# Fitting a two-helix minibinder to SarZ

The binder covers a largely helical surface of SarZ, an HTH-type transcriptional regulator from Absicoccus, where aromatic and aliphatic side chains mix with polar ones. Structures and binding changes alike come from a computational model that assesses predicted interfaces, so nothing here is measured.

Target sequence, possibly a single domain: MSHQEAIEAINDFFEWQIDALAVKKTSYKMKDIQIISFIYCAKNHWVTISNLAKHFHISTAAASQFMNEYEEKGWINRIRFEKDHRIVYVQLTDKVLNQIDEWKKQFQTEIEDVFDSFNDDEISAFLRILHSLNVQIESNFNH

Starting binder, 71 residues: SSSDEEKAKILFLSVVTSYRTQRVKQRLEFLKSQSDDDDDDNDEKIKKLEEILERLQIQQIMLTMFFALLQ

A model of the two together, with the target as the first chain:
């Protein structure tokens, strides 16, 4: 593999979108993965329906319809704010949070097993390449 | 198999995402330690990096879920 071919392959990985692969390979809706991940990363694992709608560029009615489906599936709980019942929060259930935490542990183990097959020089070279590519990417985004 | 190839791509993207997250956190820590609240240019850089950090954290959870769902 030529140096130029290796650079092009690495660039493809940086631009790779999970969305396209998930649509082709799984029965799960990519939108569900996106919404659950967004709520998971929010402070205390909950968001308002208004903030969810804003983040995904959808109407509050459409966001509420996703939450109806997720509530029926046991993925979220709806909570009305005590001081203003017009404000509705959605939070991931403990079942979903525990499942994601278990998946994180399993995923971390898989990564460690792969890296254990390489020696220190190989890992150091890989990290040096990542650093060089990441510095270039950060410069472009900061301008 | 094609499933193994997809899993390898997800693993690689997760490692890249983790590395980028670490670098963004280090940059944020550095900028915040310079502690001049009146520096509008510095505050704008902090806001941009915090947005990038949020996207990277979400992306990492998506990769985790996607990997698990491929089995």

Each round alters the baseline, the best design so far. Residues belong to the binder unless marked as the target's.

## Contacts along both helices

Round 1. Is the R20V, I58T variant predicted to bind more strongly or more weakly than the baseline? R20 in helix 1 grazes target N134, and I58 in helix 2 rests against target S37, F38 and C41.

Result: Far more weakly, in the model. The variant cannot be placed reliably, so its contacts are unknown. A smaller, polar threonine may suit the site of I58 poorly, but R20V could equally be responsible.

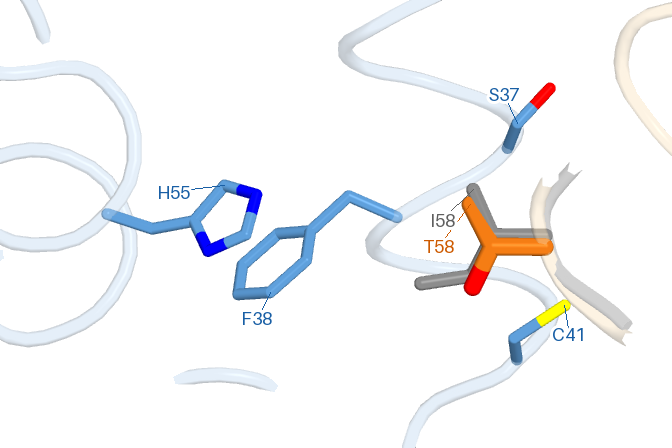
I58T near target S37, F38, C41 and H55, with the old side chain gray, the new one orange and target residues blue. These views use one predicted model apiece and draw its polar contacts as dashes; the discussion ignores those that don't recur across predictions.

Round 2. Is predicted binding better after I10Y, L63I, F67M and L70M, or not? I10 and L63 brush target F107, F67 lies against target F107 and E110, and L70 meets target T26.

Result: Not better; it is predicted to be far worse, with no dependable pose. Three changes border target F107 and may disturb the fit there, though none can be singled out.

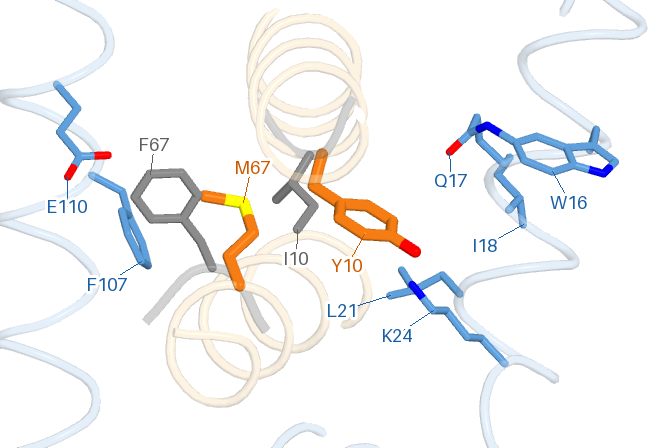
I10Y and F67M with target W16, Q17, I18, L21, K24, F107 and E110.

Round 3. Is it true that the L13F, F67Q variant is predicted to bind more poorly? L13 in helix 1 sits against target F13 and W16, while F67 covers target F107 and E110.

Result: Yes, far more poorly in the prediction, and the placement is again uncertain. A ring at binder position 13 could crowd its aromatic neighbours, or glutamine could be a poor substitute for the ring at 67.

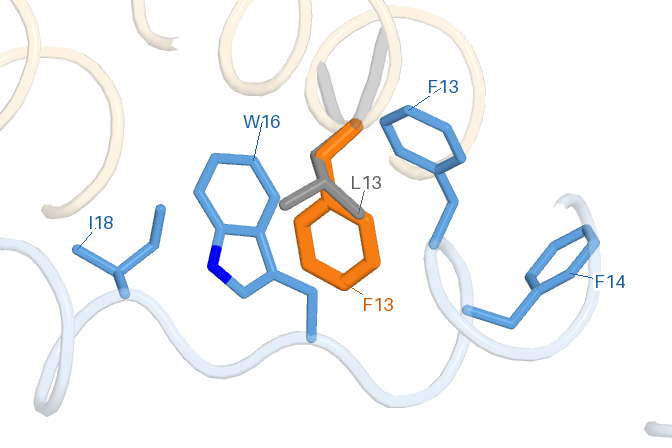
L13F, with the variant laid onto the earlier design's pose, beside target F13, F14, W16 and I18.

## Around target K104 and F107

Round 4. Do E5K and T64I improve predicted recognition of the target? E5 has no lasting contact, and T64 in helix 2 lies among target W103, K104 and F107.

Result: Yes, predicted recognition improves, and both changes enter the baseline. I64 keeps the same partners, while K5 stays clear of the target. Trading a hydroxyl for hydrocarbon probably suits two aromatic rings and a lysine's nonpolar stem, although the charge reversal at 5 may contribute.

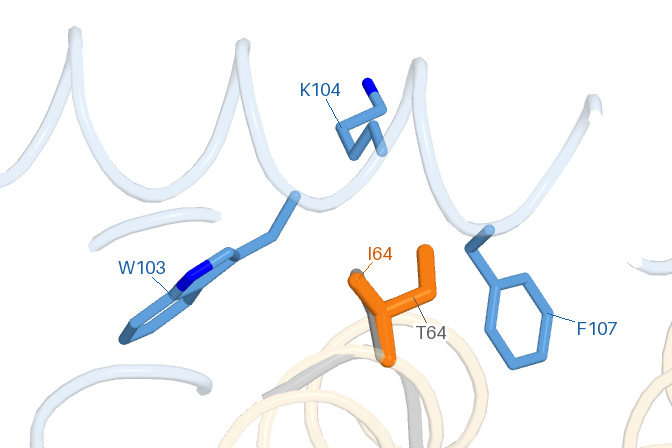
T64I among target W103, K104 and F107.

Round 5. Do K9H and I61T make a stronger or weaker predicted binder? K9 in helix 1 only skims target W16, whereas I61 in helix 2 spans target S37, Y40, C41 and K104.

Result: A weaker one, as modelled, so the baseline stands. H9 lies against target F13 and W16, but T61 retains only target S37 and Y40. The shorter reach of threonine plausibly costs more than histidine adds.

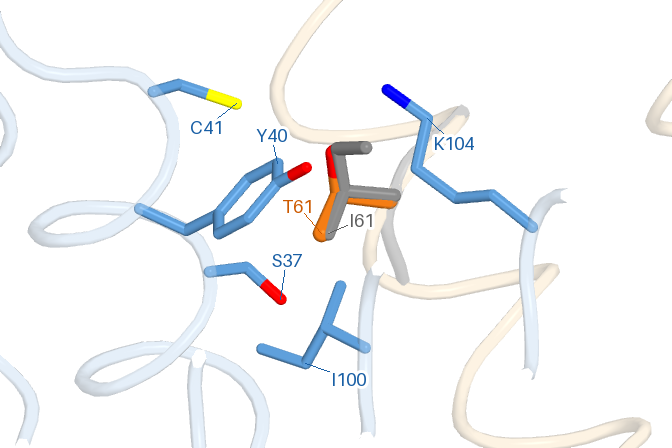
I61T with target S37, Y40, C41, I100 and K104.

Round 6. Is binding expected to be better after R20A and F67Q, or not? R20 lightly contacts target N134, and F67 rests on target F107 and E110.

Result: It is expected to be far worse. A20 still grazes target N134, and Q67 touches target F107 and hydrogen-bonds to target E110. That bond may not repay the loss of an aromatic ring. However, both rounds that replace R20 also fare badly, so the cause remains open.

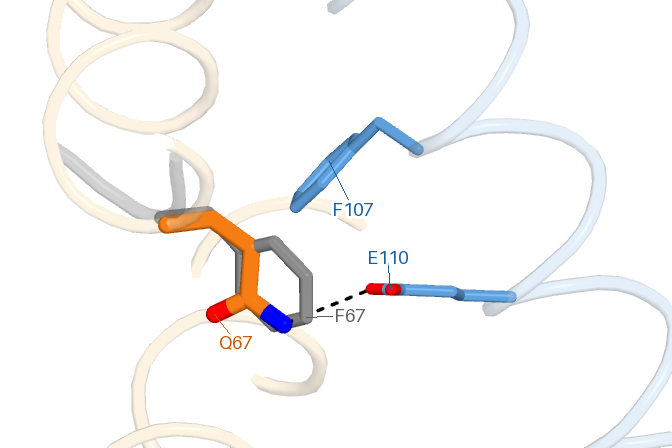
F67Q beside target F107 and E110.

## Helix 2 and the surface around target I33

Round 7. Would you expect S3I, E6M, M62E and M65F to weaken predicted binding? In helix 1, S3 has no steady partner and E6 brushes target L21. In helix 2, M62 meets target M30, I33 and Q34, and M65 meets target I33, I36 and W103.

Result: Predicted binding is stronger, and all four changes are kept. F65 holds the methionine's partners and adds target Y28, suggesting that a ring fills this hydrophobic pocket better. E62 gives up target M30, M6 reaches target D19, and I3 stays free. Elsewhere, I52 gains target F141 and F66 gains target V23. The credit cannot be divided.

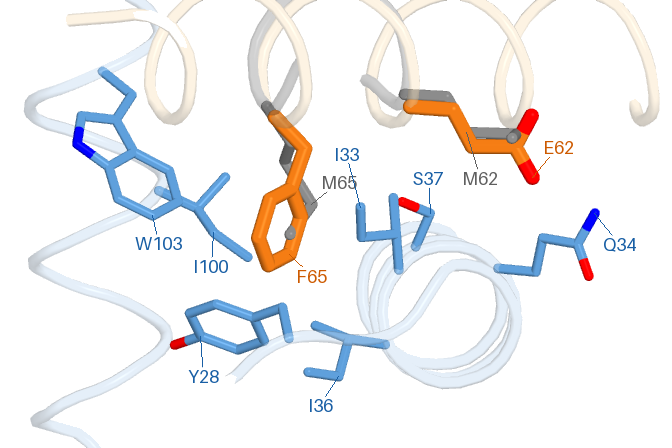
M65F and M62E with target Y28, I33, Q34, I36, S37, I100 and W103.

Round 8. Do E62S and A68W confer better recognition in the model? E62 lies along target I33 and Q34, and the small A68 sits against target W103.

Result: No, modelled recognition is far worse. S62 exchanges its packing for hydrogen bonds to target S37. W68 contacts target W103, Q106 and E110 and hydrogen-bonds to the backbone of that tryptophan. F66 gains target A20, but L69 loses target T26 and L70 loses target A22, so the bulky ring may be displacing the end of the helix.

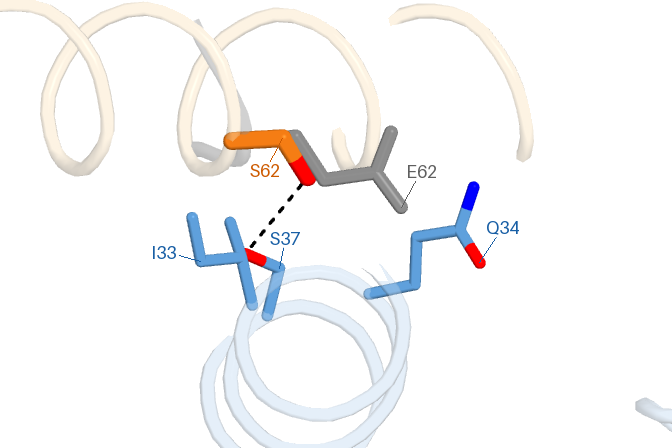
E62S near target I33, Q34 and S37.

Round 9. With I10T and F66Y, is the binder predicted to be stronger or weaker? I10 in helix 1 bridges target W16 and F107, and F66 in helix 2 nestles among target I18, V23, M30 and I33.

Result: Weaker, by prediction, and neither change is kept. T10 loses target F107. Y66 hydrogen-bonds to the backbone of target D19 but leaves target M30 and I33. Both changes bring a hydroxyl into nonpolar surroundings, and the lost packing probably outweighs the new bond.

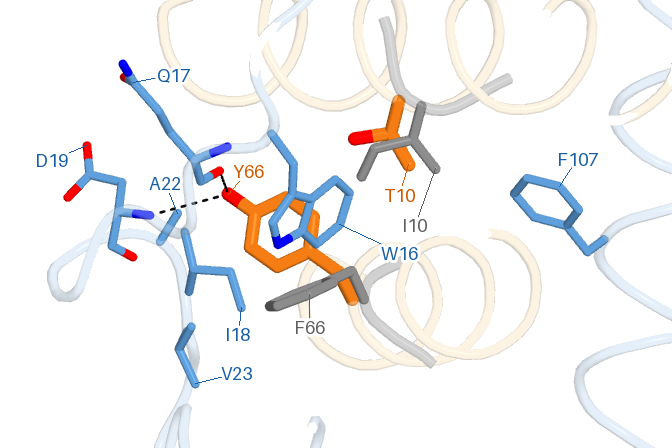
F66Y and I10T with target W16, Q17, I18, D19, A22, V23 and F107.

## Toward the ends of the interface

Round 10. Is computed binding better after Y19Q, E54I, F67L and A68L, or not? Y19 in helix 1 lies on target L130, H131 and N134, hydrogen-bonding to the histidine. E54 skims target F38, F67 covers target F107 and E110, and A68 faces target W103.

Result: It is computed to be far worse, and no trustworthy pose emerges. Removing two aromatic rings while enlarging position 68 offers several possible causes.

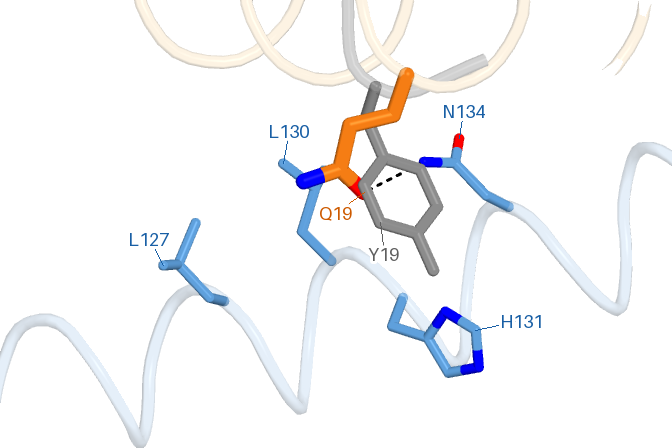
Y19Q near target L127, L130, H131 and N134.

Round 11. Is it true that A8Y and E54Q weaken predicted binding? A8 in helix 1 makes only glancing contact with target F13, as E54 in helix 2 does with target F38.

Result: No, predicted binding is comparable, and the baseline stays. Y8 reaches target V114, and Q54 grazes target F38 and H55. L11 also picks up target I111, and L13 target F14. The contacts do not explain why these additions bring no benefit.

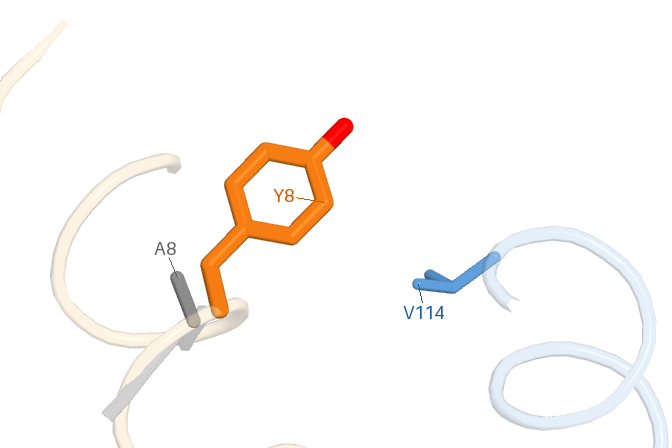
A8Y beside target V114.

Round 12. Do S14G and L69Q improve modelled recognition? S14 in helix 1 touches target F107, and L69, near the tip of helix 2, touches target T26, Y28 and I33.

Result: Yes, modelled recognition improves, and both changes join the baseline. Q69 lies against target L21 and Y28 and hydrogen-bonds to target T26, so an amide appears to suit this partly polar loop. G14 scarcely meets target F107, but its small size may let helix 1 settle closer: L11, L13 and V15 gain target E110, F14 and I111, respectively. Meanwhile, the contacts that M6, I52 and F66 gained in round 7 disappear. Either change could drive the improvement.

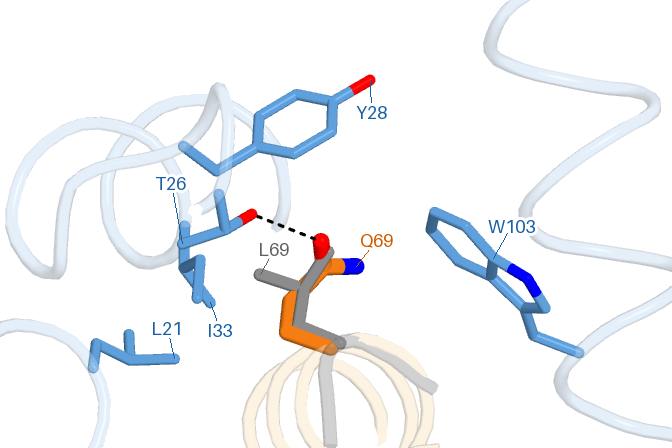
L69Q with target L21, T26, Y28, I33 and W103.

## Aromatic patches on the target

Round 13. Is the K9Q, S18A, I52L, F67Y variant a stronger or weaker predicted binder? K9 touches target F13, F67 lies on target F107 and E110, and S18 and I52 have no regular partners.

Result: Neither; it is predicted to be about on par and is not adopted. Y67 keeps both partners and adds a hydrogen bond to target E110. Q9 only brushes target W16, A18 and L52 remain free, and F66 loses target I18. Keeping a ring may be why tyrosine is tolerated, whereas variants with methionine, glutamine or leucine at 67 fare badly.

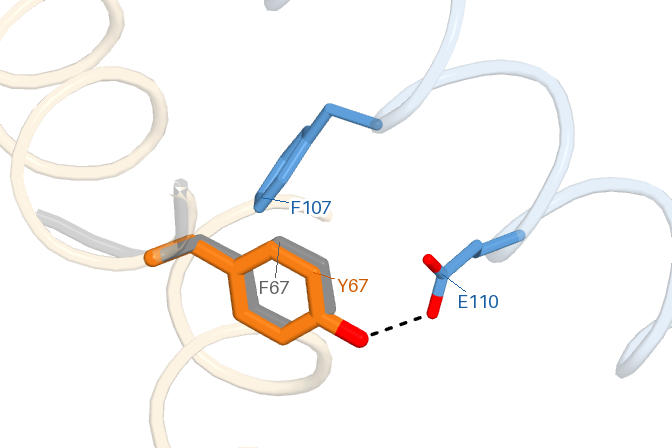
F67Y beside target F107 and E110.

Round 14. Is predicted binding better after V16L, Y19A, I58R and Q71Y, or not? V16 skims target L130, and Y19 covers target L130, H131 and N134, with its hydrogen bond to the histidine. I58 rests on target S37, F38 and C41, and the terminal Q71 brushes target K24 and E110.

Result: It is predicted to be far worse. A19 loses target H131, R58 loses target S37, and E62 loses target Q34. There are gains: L16 presses on target L130, Y71 contacts target Q106 and hydrogen-bonds to target E110, F65 reaches target I100, and R23 forms a salt bridge with target E138. These apparently cannot offset removing the ring at 19, placing a charge at 58, or both.

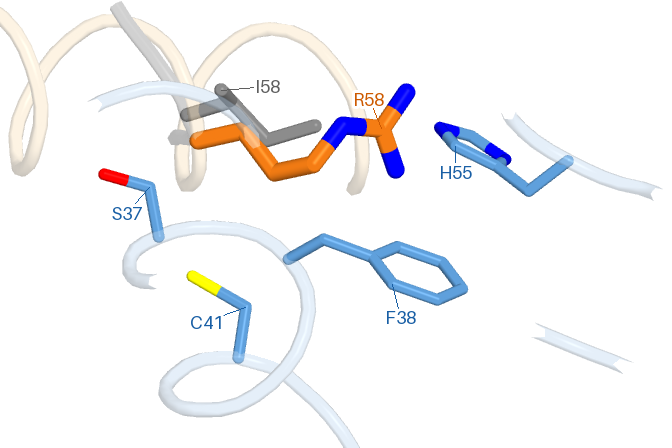
I58R with target S37, F38, C41 and H55.

Round 15. Would you expect K9Q and F67Y, on their own, to bind more poorly in the model? K9 meets target F13, and F67 meets target F107 and E110.

Result: Modelled binding is comparable, so the baseline holds. Q9 now lies against target F13 and F14 and hydrogen-bonds to the backbone of the former. Y67 again bonds to target E110. Such bonds may merely replace bonds to water, leaving little net gain.

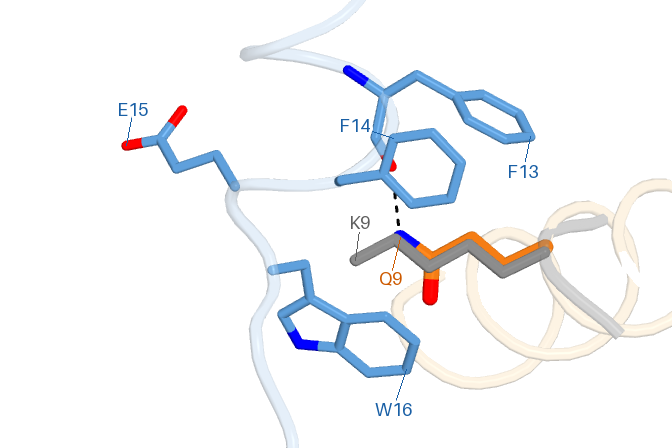
K9Q with target F13, F14, E15 and W16.

Round 16. Do F12L and L63R confer improved predicted recognition? F12 in helix 1 sits among target F13, F14 and F126, and L63 in helix 2 touches target W16.

Result: No, predicted recognition is essentially unaffected, and the baseline is retained. L12 keeps target F13 and F126, and R63 contacts target F107 instead of W16. I58 loses target S37 and F38, and F66 loses target I18. Leucine may be hydrophobic enough at 12, but it is unclear why the other losses cost so little.

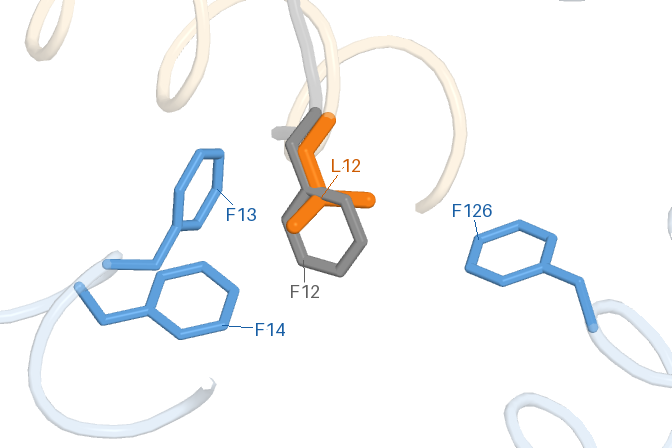
F12L among target F13, F14 and F126.

## The resulting complex

The best design comes from round 12 and carries S3I, E5K, E6M, S14G, M62E, T64I, M65F and L69Q. It is predicted to bind far better than the start, with a confidently modelled interface.

Final binder: SSIDKMKAKILFLGVVTSYRTQRVKQRLEFLKSQSDDDDDDNDEKIKKLEEILERLQIQQIELIFFFAQLQ

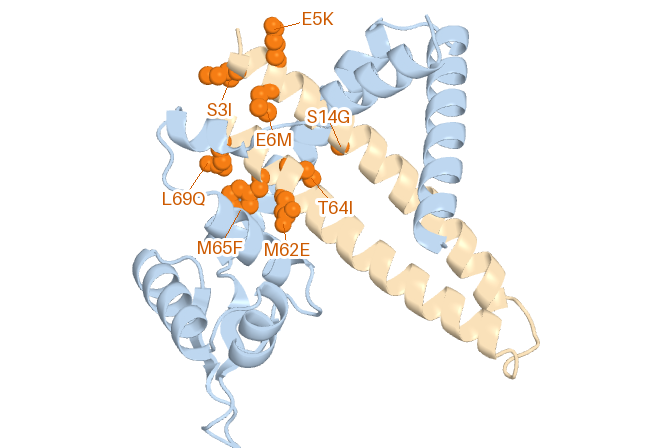
The whole final complex, with the target pale blue, the binder pale orange and side chains that differ from the start as orange spheres.

## What the target wants

The predictions favor a hydrophobic face on helix 2: branched, nonpolar side chains at 58 and 61 around target C41, isoleucine at 64 against target W103 and F107, and phenylalanines at 65 and 66 around target I33. They also favor an aromatic ring at 67, a small residue at 68, and glutamine at 69 to reach target T26.

On helix 1, they favor nonpolar side chains at 10 to 13 and 15 against the target's aromatic patches, glycine at 14, and tyrosine at 19 beside target H131. R20 is worth keeping, although its light contact does not explain why.

Every round combines changes, so these preferences are inferences. The predictions argue against threonine at 10, 58 or 61, bulk at 68, losing the rings at 19 or 67, and giving up close hydrophobic packing to gain a hydrogen bond.